Side-chain changes in a minibinder against a DUF7344 protein

The target is a DUF7344 domain-containing protein from Halobacteria.

Target sequence: MLDSSTLFDLLGERNRRRLLLLLCEEESVTVPDGLRTRGATAREDSGALGANPEDERGSDQLTLRLRHCHLPKLEEEGLVRWDREAGTVTRGPRFASVEPALELIAANPEKFPGDLL

Starting minibinder: NALIELLMEYLRSALEEGNVFAFEFMYDLIDIKINAMEGRGKITEEEYEEVFAEKEELREEYRRRRSQ

Co-folded model of the target and the binder:
């Protein structure tokens, strides 16, 4: 049972959030390339949106964090299936349990309290 | 596109309210949606560029507020 606290913790990290949202639109996502923001340049591939973007380390660190932290965490929750050899990610057996919650958040973002700026 | 306009209003409101989760969620959702719509031919180049330009302007302001 994926409770709301766990879901919001998963959605708090940008790469996990983007991957889950991409899987709502696509049957598979290539990693790391499929997680990049399309119109952003290499300067915008870092983790958090608030981070300074001028470092060129993002690609290697993104790959490492995905392989060693984010993808294992999502696999453990049953949300994704990860084919390490192909470098592709698809929906896992529990993905259907969170998809309605993602839609609810998108339709009611003001109902989910955020940190103060 | 009516959906994109609604999502953009949520993004603007999240920035104004200082809601970190809502802003970051809506930014990534809009980015993913307009790219998917472009790939399916469901958004014009002009509409895509307008939405892209505004969401990036809001992201830059978000970054400034976070770094204060």
């Amino acid at each position: 049972m994926l409770d709301s606290s766990t879901l919001f913790d998963l959605l708090g990290e940008r790469n996990r959030r983007r991957l889950l949202l991409l899987l709502c639109e696509e049957e598979s996502v290539t990693v790391p390339d499929g997680l990049r923001t399309r119109g952003a340049t290499a300067r915008e591939d870092s983790g958090a949106l608030g981070a300074n973007p001028e470092d060129e380390r993002g690609s290697d660190q993104l790959t490492l964090r995905l392989r060693h932290c984010h993808l294992p965490k999502l696999e453990e929750e049953g949300l994704v299936r990860w084919d390490r050899e192909a470098g592709t990610v698809t929906r896992g057996p529990r993905f259907a349990s969170v998809e309605p919650a993602l839609e609810l958040i998108a339709a009611n973002p003001e109902k989910f309290p955020g940190d103060l700026l | 596109n009516a959906l994109i306009e609604l999502l953009m209003e949520y993004l603007r409101s999240a920035l104004e309210e200082g809601n970190v989760f809502a802003f970051e969620f809506m930014y990534d959702l809009i980015d993913i949606k307009i790219n998917a719509m472009e790939g399916r031919g469901k958004i014009t180049e002009e509409e895509y560029e307008e939405v892209f330009a505004e969401k990036e302007e809001l992201r830059e302001e978000y970054r400034r507020r976070r770094s204060q």

All structures and outcomes here are computed predictions, and none has been checked by experiment.

The first mutant carries R59Y, in the binder's third helix. Predicted binding is stronger than for the starting design. The arginine pairs with target E44 and rests against target L49, whereas tyrosine hydrogen-bonds to target R14 and E44 and lies against A40, T41 and E44. An uncharged side chain may be better suited so near target R14. This mutant becomes the reference, the design that changes are made on and judged against.

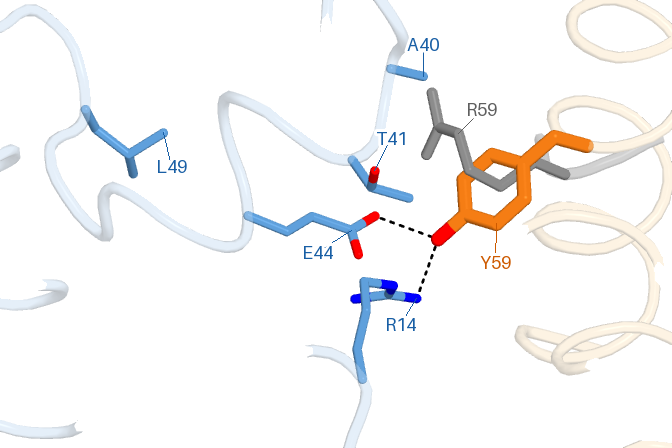
R59Y beside target R14, A40, T41, E44 and L49, with the old side chain gray, the new one orange and target residues blue. Here and below, any dashes link polar atoms that lie close in one sampled model; some don't hold up in repeat predictions, and the text doesn't count them.

With D28I, in the second helix, computed affinity falls far below the reference. Aspartate forms salt bridges with target R17 and R18, which isoleucine cannot do. The mutant cannot be placed reliably on the target, so lost charge pairing is only a likely explanation.

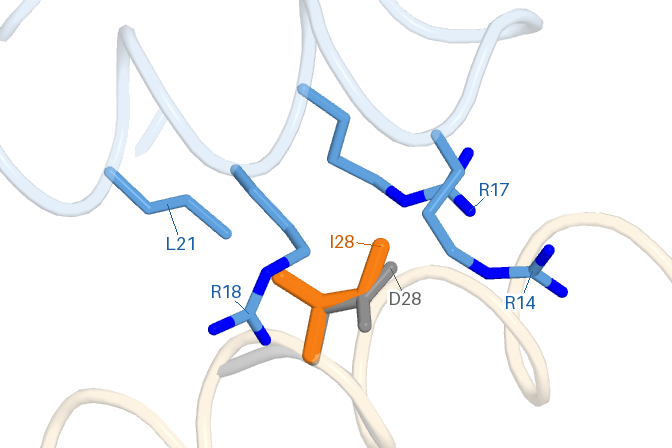
D28I, laid onto the reference pose, near target R14, R17, R18 and L21.

F52M, in the third helix, sharply reduces modelled target engagement. The phenylalanine ring lies against target R38 and G39, while methionine finds no lasting contact. This target loop may need a broad, rigid surface to rest on.

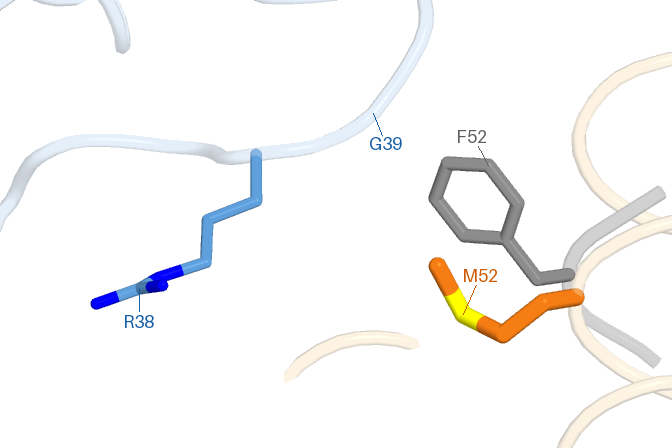
F52M beside target R38 and G39.

D28E seems to diminish predicted affinity greatly. Glutamate keeps the charge and the salt bridge to target R18, but loses the one to R17. Its extra carbon probably misplaces the carboxylate, suggesting that reach matters here as well as charge.

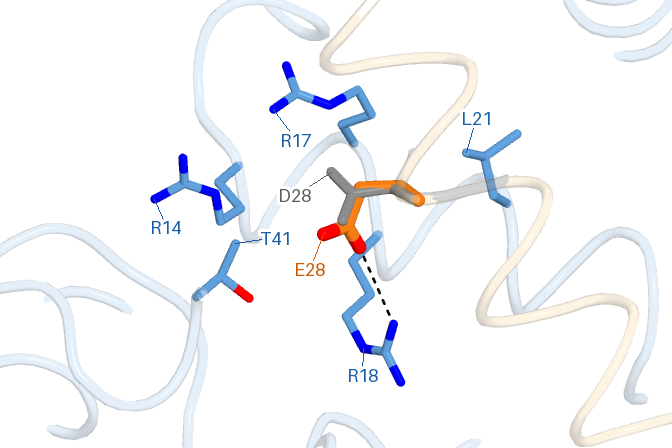
D28E with target R14, R17, R18, L21 and T41.

Predicted binding after Y59V is about the same, and the reference keeps tyrosine. Valine gives up the hydrogen bonds to target R14 and E44 and leans on target L49, so the earlier gain may owe more to removing arginine than to adding tyrosine. Links from binder E24, D31 and E49 to target R14, T37 and R38, respectively, also disappear without evident cost.

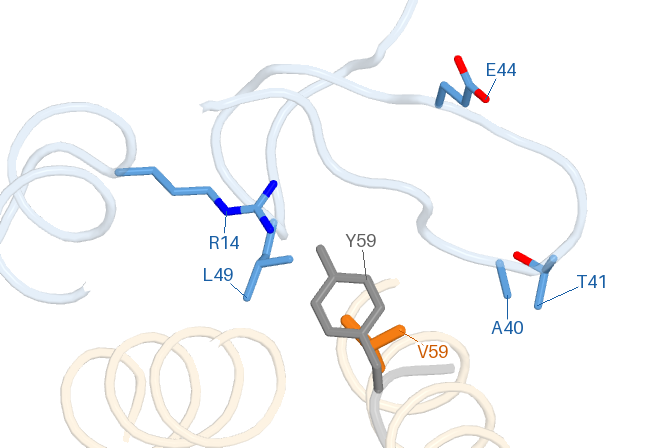
Y59V with target R14, A40, T41, E44 and L49.

The next mutant combines E24M in the second helix with E56K in the third, and its computed affinity declines steeply. Binder E24 bridges to target R14 and R17, which methionine only grazes. Binder E56 touches target G39 and hydrogen-bonds to the backbone of A40, while lysine holds no stable contact. The binder also shifts on the target. Removing acids from a surface facing arginines is a plausible cause, but neither change can be blamed alone.

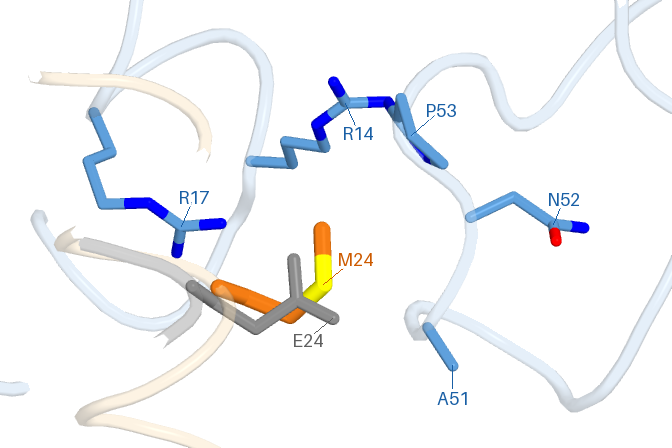
E24M with target R14, R17, A51, N52 and P53.

The modelled effect of F52N is a large drop in engagement. The small, polar asparagine fails to keep the ring's contact with target R38 and G39, consistent with a need for a broad packing surface.

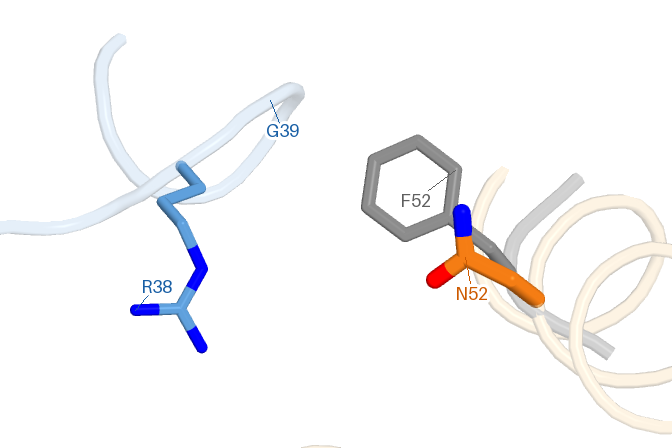
F52N beside target R38 and G39.

F52D appears to cut predicted affinity severely. Aspartate could in principle pair with target R38, yet it settles against nothing on the target. An opposite charge is apparently no substitute for the ring.

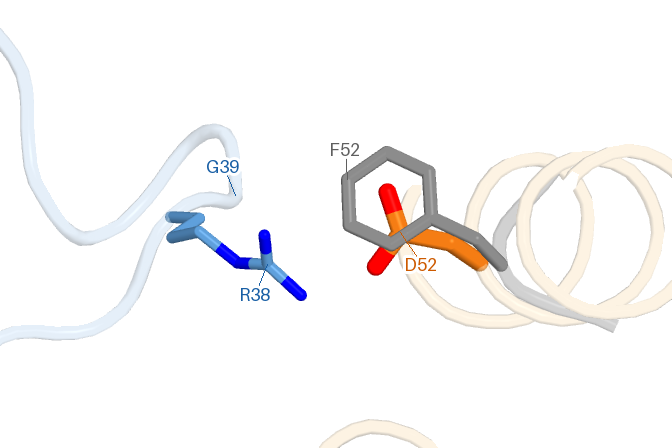
F52D beside target R38 and G39.

Binding after E24R and L29I, both in the second helix, is predicted to be much weaker. Isoleucine touches target L21 and A106 just as leucine does. Arginine, however, loses the salt bridges to target R14 and R17 and merely brushes R17. The charge reversal is the likelier cause, although it is not tested separately.

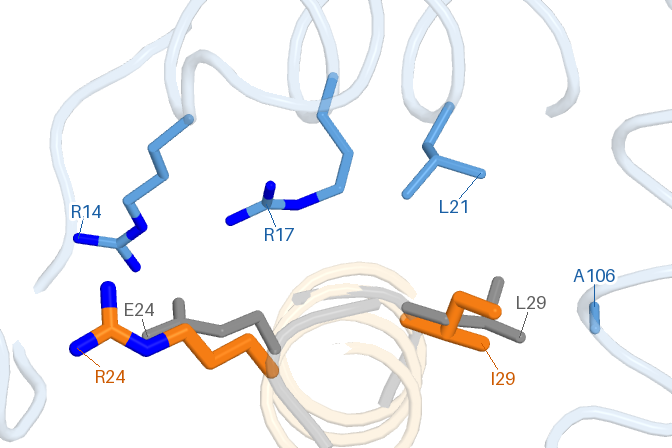
E24R and L29I with target R14, R17, L21 and A106.

For Y48E, in the third helix, computed affinity declines relative to the reference. Tyrosine hardly reaches target R38, and glutamate forms a salt bridge with it. Binder E24 and D31 lose their links to target R14 and T37, but Y59V tolerates those losses, so the contacts do not readily explain the decline.

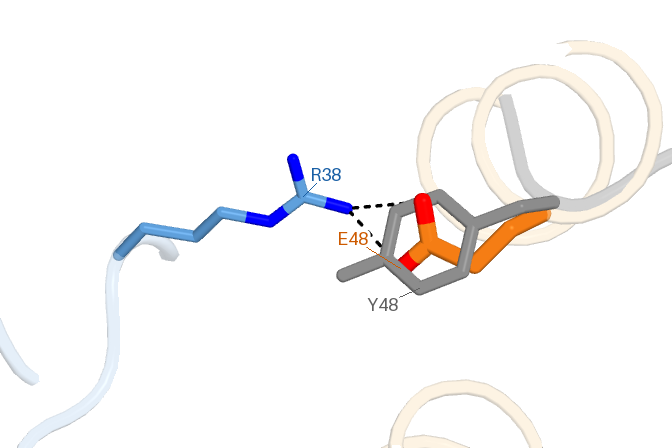
Y48E beside target R38.

Together, D28K and the third-helix change E60V greatly reduce predicted engagement. No dependable bound arrangement emerges. Binder E60 only skims target A40 in the reference, whereas D28 pairs with target R17 and R18. Repulsion between lysine and those arginines is a reasonable inference, though E60V may contribute.

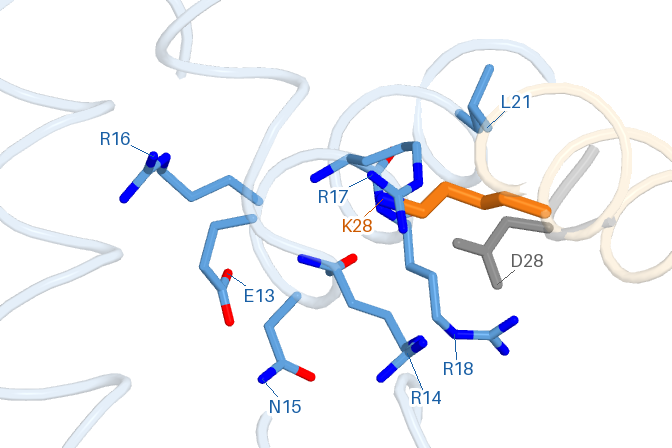
D28K, laid onto the reference pose, near target E13 through R18 and L21.

Y10R in the first helix and L29Y in the second seem jointly to enhance predicted affinity. Arginine stays against target A107 and P109, while the hydrogen bond to the target backbone moves from A107 to A106. The new tyrosine keeps leucine's contacts with target L21 and A106 and also reaches E103, touching it and forming a hydrogen bond. Elsewhere, binder G18 and V20 gain backbone hydrogen bonds with target L117 and D115. These additions may explain the gain, which cannot be assigned to either change alone. This mutant becomes the reference.

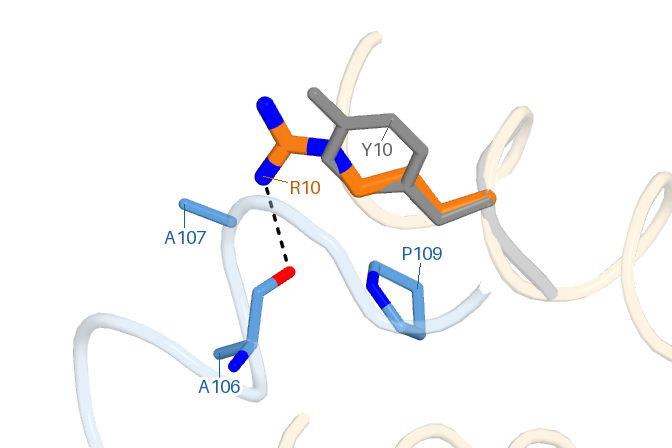
Y10R with target A106, A107 and P109.

Predicted binding after I32E and K33Y, in the second helix, is far weaker. Isoleucine sits against target R18, L21 and L22; glutamate forms salt bridges with target R18 and R38 and keeps L22, but leaves L21. Tyrosine loses lysine's salt bridge to target E25 and finds no steady partner. The backbone bonds of binder G18 and V20 also vanish. The new charge pairs apparently cannot repay these combined losses.

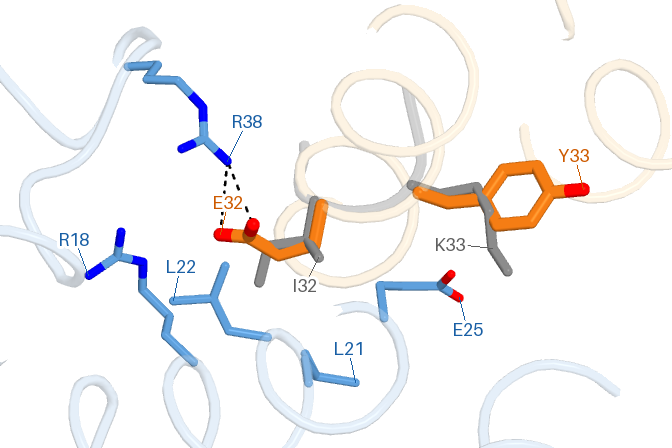
I32E and K33Y with target R18, L21, L22, E25 and R38.

The R10K mutant's computed affinity is on par with the reference, which stays unchanged. Lysine lies against target A107 and P109 as arginine does, and hydrogen-bonds to the backbone of A107 instead of A106. Either partner seems acceptable.

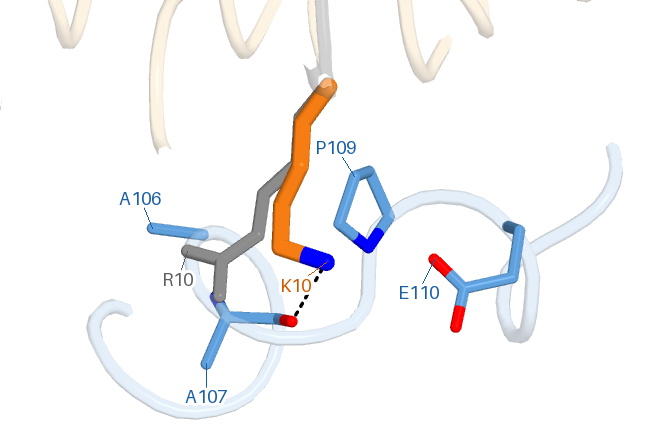
R10K with target A106, A107, P109 and E110.

With R10L, modelled engagement is comparable to the reference. Leucine retains contact with target A107 and P109 without a charge or a hydrogen bond, suggesting that packing is enough here. The reference keeps arginine.

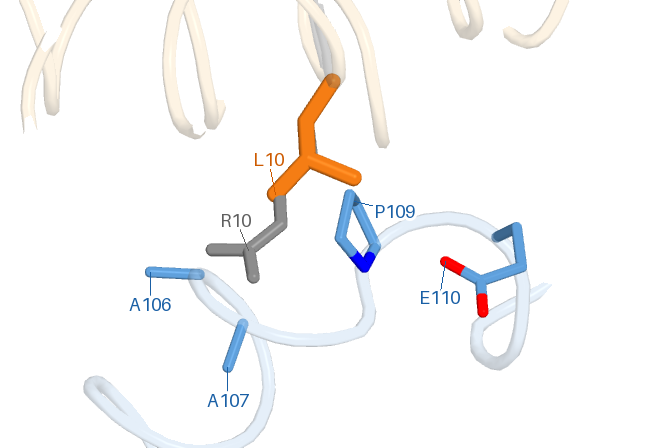
R10L with target A106, A107, P109 and E110.

E17Q, in the first helix, seems to leave predicted affinity intact. Both glutamate and glutamine make only glancing contact with target E110 and L116, so the charge probably matters little. The change is not carried forward.

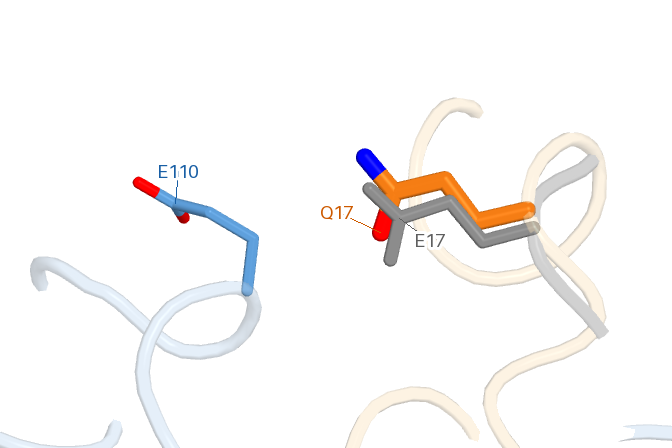
E17Q beside target E110.

Binding after R63M, in the third helix, is expected to be about the same. Methionine replaces the salt bridge to target E44 with simple packing against it, suggesting that this charge pair is dispensable. The reference is again retained.

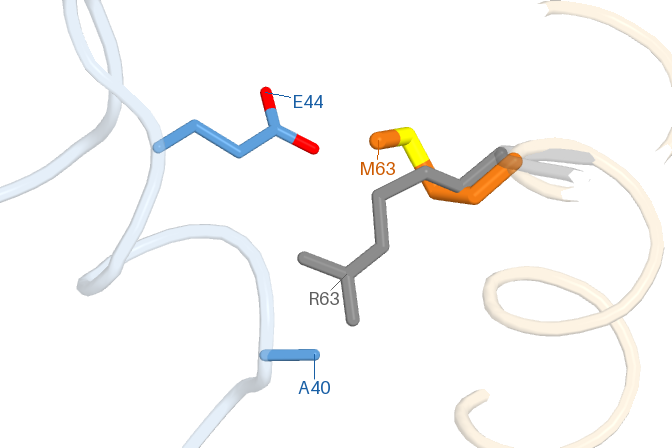
R63M with target A40 and E44.

The best design overall carries Y10R, L29Y and R59Y. It is predicted to bind far better than the starting design, and its interface is modelled with confidence.

Final sequence: NALIELLMERLRSALEEGNVFAFEFMYDYIDIKINAMEGRGKITEEEYEEVFAEKEELYEEYRRRRSQ

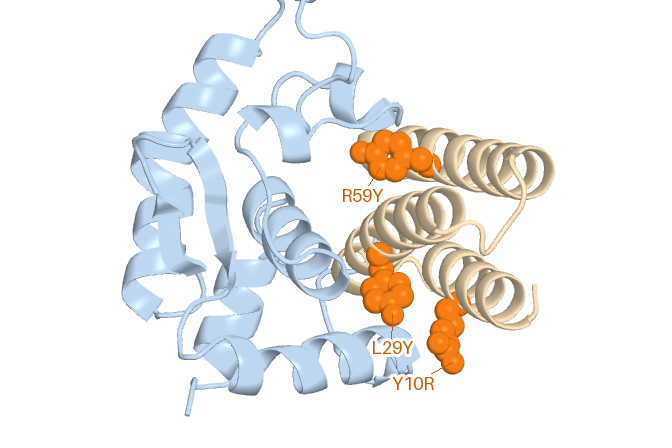
The final complex, with the target pale blue, the binder pale orange and the side chains changed by Y10R, L29Y and R59Y as orange spheres.

The predictions favor a binder whose second helix presents acids to target R14, R17 and R18, especially glutamate at binder position 24 and the shorter aspartate at 28. Beside them, binder F21 and F25, never varied here, cover a hydrophobic patch that includes target F8, L11 and I105. The favored design also keeps nonpolar I32 against target L21 and L22, and basic K33 opposite target E25. In the third helix, phenylalanine at 52, against target R38 and G39, far outperforms every replacement tried.

At binder position 59, the predictions favor an uncharged residue, tyrosine or valine, over arginine. Tyrosine at 29 is favored in combination with arginine at 10, where lysine or leucine serves about equally, and positions 17 and 63 tolerate the changes tried. The changes to avoid are lengthening D28, removing or reversing the acids that face the target's arginines, and giving up the F52 ring. New salt bridges also deserve caution, since both mutants that introduce a glutamate paired with target R38 are predicted to bind less well.